# Reading an antibody interface with a BolA/IbaG protein

The target, a BolA/IbaG family iron-sulfur metabolism protein from Sphingomonadales: MTVAQEMETLLKGAFAPSKLEIINDSAKHSGHSGDDGSGESHFTIVIESEHFSGVSRLNRQRKINGALGDIPGQRVHALAIKASAPDE

The starting antibody Fv: VH: QVQLVQSGAEVKKPGASVKVSCKASGYTFTYFYMNWVRQAPRQGLEWMGMIDPDDGVTRYAQKFKDRVTMTRDTSTSTVYMELSSLRSEDTAVYYCARSQVVFPSPLGLEYWGQGTLVTVSS VL: DIVMTQTPLSLSVTPGQPASISCRSSESVVSKNGINFLYWYLHKPGQPPQLLIYLASNRLSGVPDRFSGSGSGTDFTLKISRVEAEDVGVYYCMQYYKLPVTFGGGTKVEIK

The predicted pose of the binder on its target:
Amino acid sequence: MTVAQEMETLLKGAFAPSKLEIINDSAKHSGHSGDDGSGESHFTIVIESEHFSGVSRLNRQRKINGALGDIPGQRVHALAIKASAPDE
Amino acid sequence: QVQLVQSGAEVKKPGASVKVSCKASGYTFTYFYMNWVRQAPRQGLEWMGMIDPDDGVTRYAQKFKDRVTMTRDTSTSTVYMELSSLRSEDTAVYYCARSQVVFPSPLGLEYWGQGTLVTVSS
Amino acid sequence: DIVMTQTPLSLSVTPGQPASISCRSSESVVSKNGINFLYWYLHKPGQPPQLLIYLASNRLSGVPDRFSGSGSGTDFTLKISRVEAEDVGVYYCMQYYKLPVTFGGGTKVEIK
């Protein structure tokens, strides 16, 4: 199971998202600091969920990082998170 | 990596209270709930409740609601569970266990402390 | 409360042979988007419980591929394709769909 597949499973479980896109940006960072050569070091997550209604951007990031367990910082060097609610 | 280190074994008399600690390391303390689960001799696992270490909000199983108090100290990354009015039936190993700061939690109870034996005897 | 029922209560297995453990919940533990909040743990003597399978069928990183989980809704199964000595212990299913979190009664697995 790829890191993207693991993240998709966890995010679907936690947030039942109406939109979910996991973009692998690792090729754009090949050879830079934080590149581990795995091809799975840098990602952008675009996620829309009713769970984010009334939730600050900071708390959305806390919940998303929490839902991903140990993947942030251990298996993925950098995550960009674009979290929205359906009413935005 | 992730470690949950609990306080040592305790022997208590009926009617007393016990306070068990769980010190977390290796992750962002406020990004995960801390749960408490116990196991009495020759019995299964029993969930007691959980705490959000960010704001201190708790959810307790109804069975323990009147006797359990969970607290945290963010400066030491430590969660505490206090069980009062102890009975012999409370003799058990008590575990802290981390879950994600969402509910339902996709990873469930992923990391557990080593357990703390509490013996209640007259 | 969601009651979790495991069968059998114990298994005695010849090394290298398969084992199968059933877990049934009193209520559905599946979300509207099809995610089963069902978990399998192994509890070895002198150690804390260890997570093997999350969301019914996903092996946690580092868990041997001889472990597999299946099922949906209220009926779930853990299979061990070839039981080894290190697999001895008590297996628990758990639901984390509704509070309170509840566990099955356990299935003790031993080697003959």

The site centers on two helical stretches of the target, around L10–F15 and R62–A67, and the loop carrying G69 and D70. Heavy CDR3 spans both stretches, heavy R98 forms a salt bridge with target D70, and light CDR1 rests near target G13.

All structures here come from models, and every effect on binding is predicted from them rather than measured. Numbering is sequential along each chain, and antibody residues are marked heavy or light.

## 1. Heavy D54->Q + E110->D

Q: What happens when one acid becomes an amide and another is shortened?

A: The variant scores above the start and becomes the best design so far. Heavy D54 only grazed target R62, whereas glutamine lies against it and forms a hydrogen bond. Shortening heavy E110 draws a negative charge away from target D70. Either mutation could be responsible.

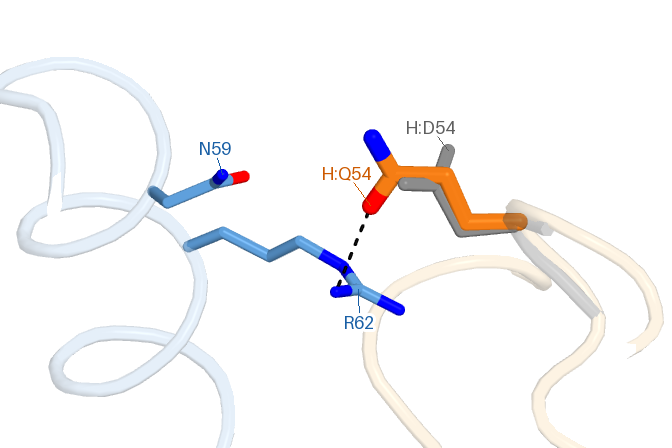
Heavy D54->Q beside target N59 and R62, with the old side chain gray, the new one orange and target residues blue. Dashes in these pictures mark polar contacts in a single prediction; some don't hold up in repeat predictions, and the text doesn't count them.

## 2. Heavy P106->L

Q: How does leucine compare with proline in this part of CDR3?

A: It scores far below the best design so far. Proline nestles against target L10, G13 and A14. With leucine, the model finds no reliable placement, so crowding or an altered loop shape can only be guessed at.

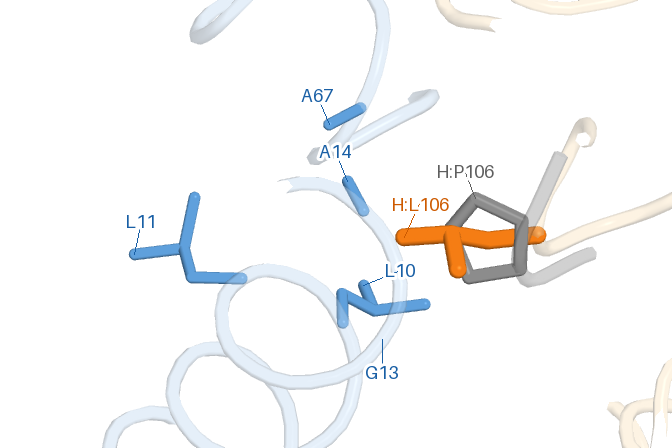
Heavy P106->L with target L10, L11, G13, A14 and A67.

## 3. Heavy T30->S

Q: What does removing a methyl group from CDR1 do?

A: This variant scores far above the best design so far and is kept. Both residues hydrogen-bond to target R62 through their backbone. Elsewhere, heavy V102 gains contact with target A67, but heavy V101 and Y111 lose hydrogen bonds and heavy D110 nears the like-charged target D70. These mixed shifts do not explain so large a gain.

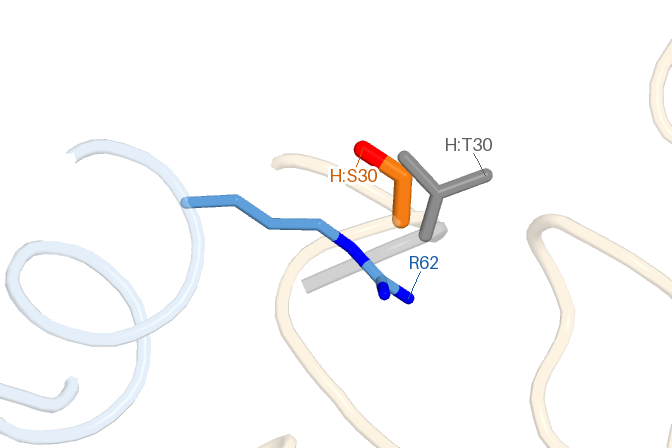
Heavy T30->S next to target R62.

## 4. Heavy Q100->V + L107->Y

Q: Suppose CDR3 takes a smaller side chain at one position and a larger one at another?

A: The pair scores far below the best design so far. Valine still touches target G66 and A67 but loses glutamine's hydrogen bond to the A67 backbone. Tyrosine keeps leucine's contact with target L10, reaches G69 and hydrogen-bonds to E6. Heavy F32, V102 and P106 each lose some packing, suggesting a disturbed fit that cannot be assigned to either mutation alone.

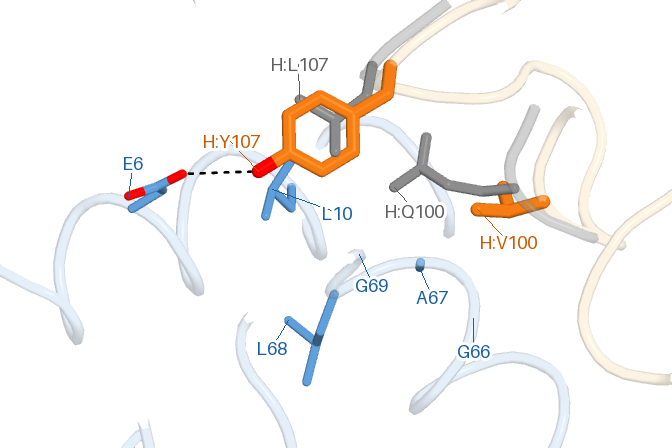
Heavy Q100->V + L107->Y among target E6, L10, G66, A67 and G69.

## 5. Heavy Q100->P

Q: And if that glutamine alone becomes proline?

A: Proline scores above the best design so far and is carried forward. It gives up the hydrogen bond to target A67 while staying against G66 and A67. Heavy F32 now meets target G66, heavy P106 meets target A67, and heavy V101 regains a backbone hydrogen bond to target K63, although some contacts at target K12 and G13 lapse. The ring may hold the loop in a shape that suits this helix.

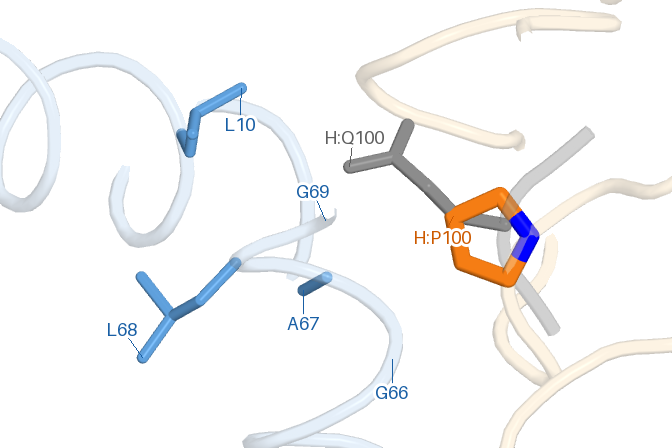
Heavy Q100->P with target L10 and G66 through G69.

## 6. Heavy P106->V

Q: How does valine fare where leucine was tried?

A: It scores level with the best design so far, so proline stays. Valine preserves the contacts with target L10, A14 and A67 and adds G13. Given leucine's result, compact size probably matters more here than the ring.

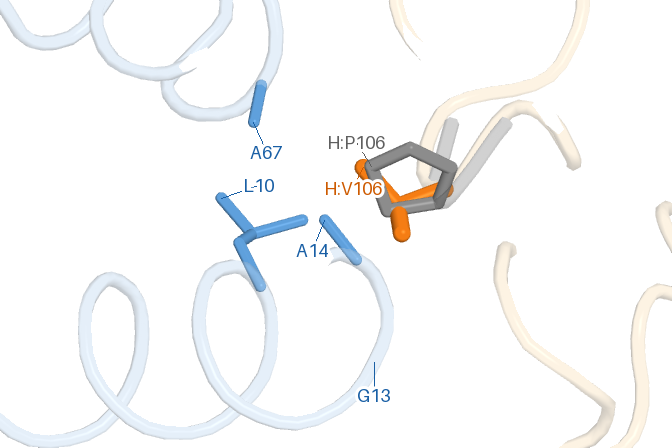
Heavy P106->V amid target L10, G13, A14 and A67.

## 7. Light L55->G

Q: What follows from deleting a CDR2 side chain?

A: The variant roughly ties the best design so far and is set aside. Leucine only brushes target T9 and G13, and glycine makes no lasting contact, so there was apparently little to lose.

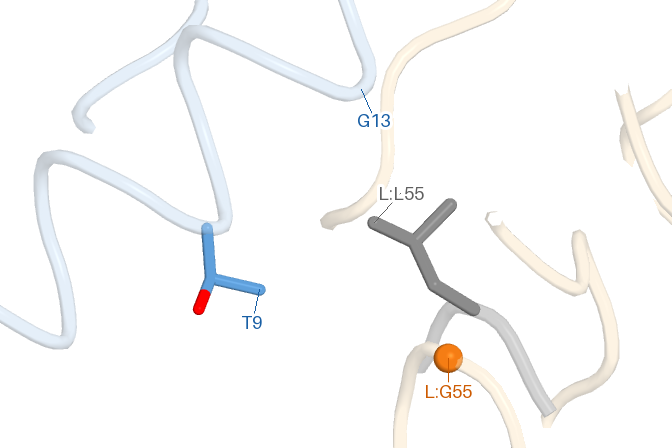
Light L55->G near target T9 and G13.

## 8. Heavy P100->M + L107->I

Q: What if both CDR3 positions change shape but stay nonpolar?

A: Together they score far below the best design so far. Methionine still covers target G66 and A67, but heavy F32 and P106 lose their respective contacts there. Isoleucine scarcely reaches target L10, where leucine sat firmly. Lost rigidity, altered branching or both may be at fault.

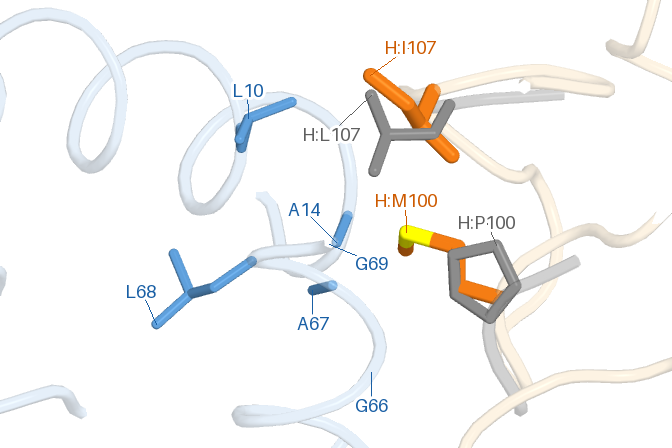
Heavy P100->M + L107->I with target L10, A14, G66 and A67.

## 9. Heavy F32->V

Q: What comes of trading this CDR1 ring for valine?

A: The result scores below the best design so far. Phenylalanine lies over target G66 and G69, while valine has no stable contact. Glycines leave backbone exposed, and a broad ring seems well suited to covering it.

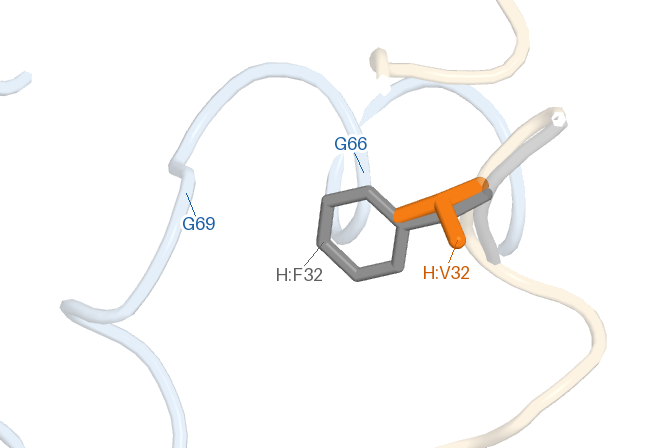
Heavy F32->V beside target G66 and G69.

## 10. Heavy Q54->E

Q: How does a negative charge do beside target R62?

A: It scores on a par with the best design so far, and glutamine remains. Glutamate rests against the arginine but loses the hydrogen bond, and no salt bridge appears. That hydrogen bond therefore seems dispensable.

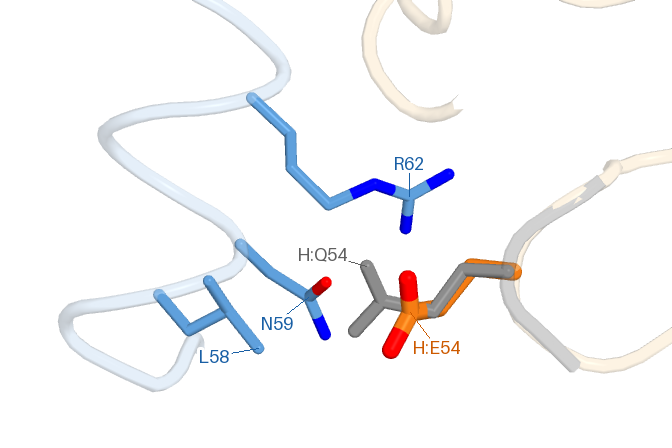
Heavy Q54->E with target L58, N59 and R62.

## 11. Light S61->D

Q: What about an acid near both target E6 and R75?

A: Scoring about even with the best design so far, it is not adopted. Serine hardly engages either residue. Aspartate forms a salt bridge with target R75 but also approaches the acidic E6, so attraction and repulsion may cancel.

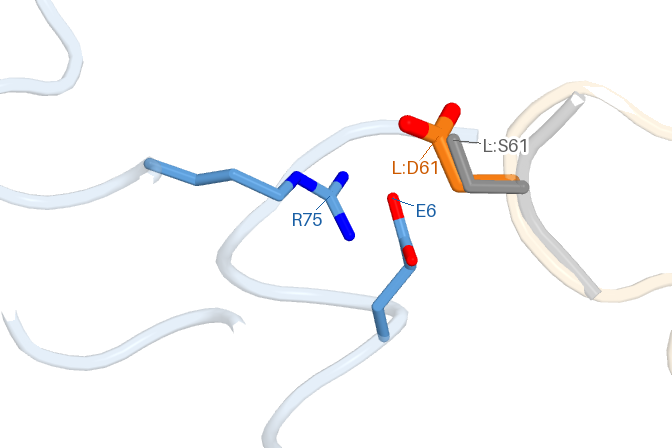
Light S61->D near target E6 and R75.

## 12. Heavy Y31->M

Q: How does a flexible chain compare with this aromatic ring?

A: Methionine scores below the best design so far. Both side chains contact target R62 and N65, so the partners alone do not explain the drop. A flat ring may support those planar polar groups better.

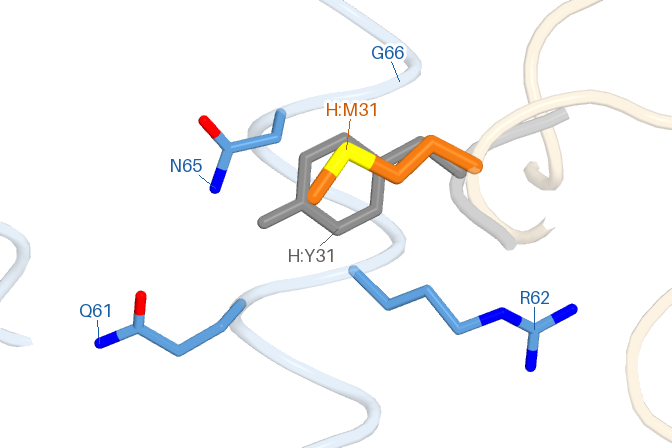
Heavy Y31->M with target Q61, R62, N65 and G66.

## 13. Light F37->L

Q: And when a ring in light CDR1 is replaced?

A: The variant roughly matches the best design so far, which stays unchanged. Leucine loses phenylalanine's contact with target G13, suggesting that this contact contributes little.

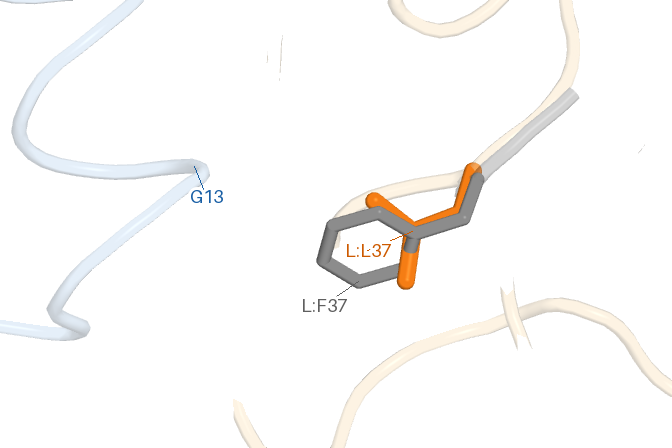
Light F37->L beside target G13.

## 14. Heavy L107->F

Q: What does an aromatic ring do against target L10?

A: It scores below the best design so far. Phenylalanine retains leucine's contact with target L10 and extends to G69, as tyrosine did. Touching more need not mean fitting better, and this space may prefer leucine's shape.

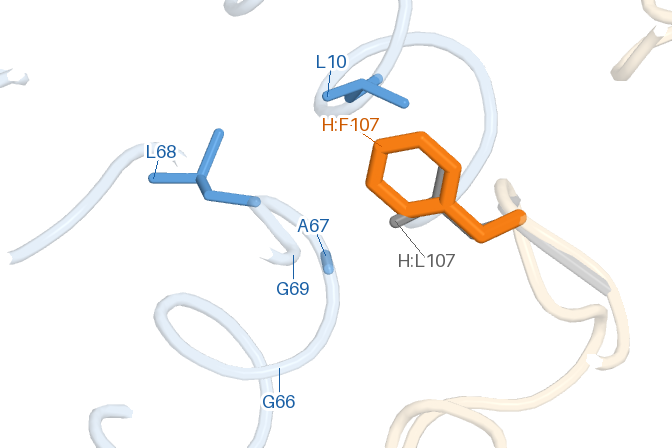
Heavy L107->F with target L10 and G66 through G69.

## 15. Heavy V102->T

Q: What happens when a hydroxyl replaces one of valine's methyls?

A: Threonine scores about the same as the best design so far, and valine is retained. Contacts with target A14 and F15 survive, while that with A67 goes. New interactions from heavy Q54, heavy V101 and light N33 may compensate.

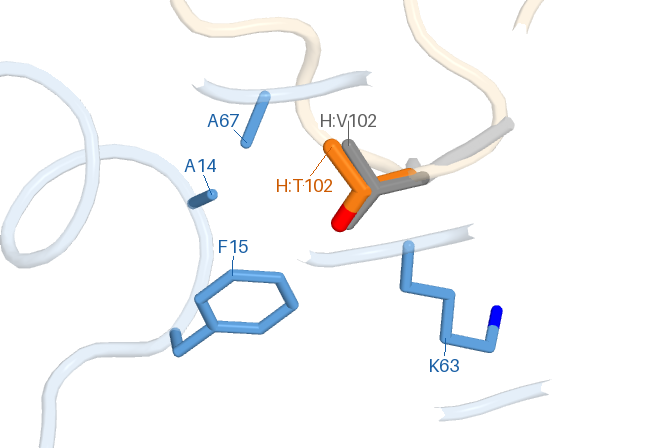
Heavy V102->T among target A14, F15, K63 and A67.

## 16. Heavy P100->N

Q: How does a short amide do in place of this proline?

A: Asparagine scores far below the best design so far. It keeps the packing against target G66 and A67 and adds a hydrogen bond to the G66 backbone, but heavy V101 loses its backbone bond to target K63. Loop geometry may outweigh the added bond.

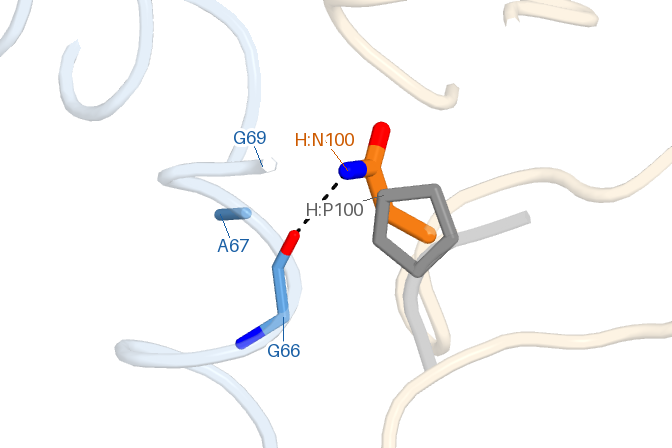
Heavy P100->N beside target G66, A67 and G69.

## What this target wants

The best design overall carries heavy T30->S + D54->Q + Q100->P + E110->D. It scores far above the start, and its interface is modelled with confidence.

Its sequence: VH: QVQLVQSGAEVKKPGASVKVSCKASGYTFSYFYMNWVRQAPRQGLEWMGMIDPQDGVTRYAQKFKDRVTMTRDTSTSTVYMELSSLRSEDTAVYYCARSPVVFPSPLGLDYWGQGTLVTVSS VL: DIVMTQTPLSLSVTPGQPASISCRSSESVVSKNGINFLYWYLHKPGQPPQLLIYLASNRLSGVPDRFSGSGSGTDFTLKISRVEAEDVGVYYCMQYYKLPVTFGGGTKVEIK

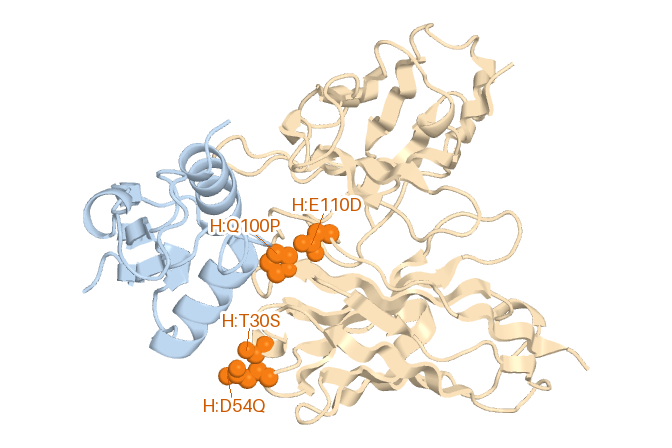
The whole final complex, with the target pale blue, the antibody pale orange and side chains that differ from the start as orange spheres.

The predictions favor a compact, largely nonpolar heavy CDR3: proline at heavy 100 against target G66 and A67, proline or valine at heavy 106 against target L10 and A14, and leucine at heavy 107 against target L10. Heavy 102 accepts valine or threonine.

They also favor the aromatic heavy Y31 and F32 along the target's R62–G69 stretch, and serine at heavy 30 for reasons that remain unclear. Heavy 54 can be glutamine or glutamate. Modelled salt bridges join heavy D52 to target R62 and heavy R98 to target D70, though no variant tests them.

The changes predicted to hurt are leucine at heavy 106, phenylalanine at heavy 107, asparagine at heavy 100 and loss of either of those heavy CDR1 rings. The light mutations tried make little difference, and an added hydrogen bond or salt bridge does not by itself promise stronger predicted binding.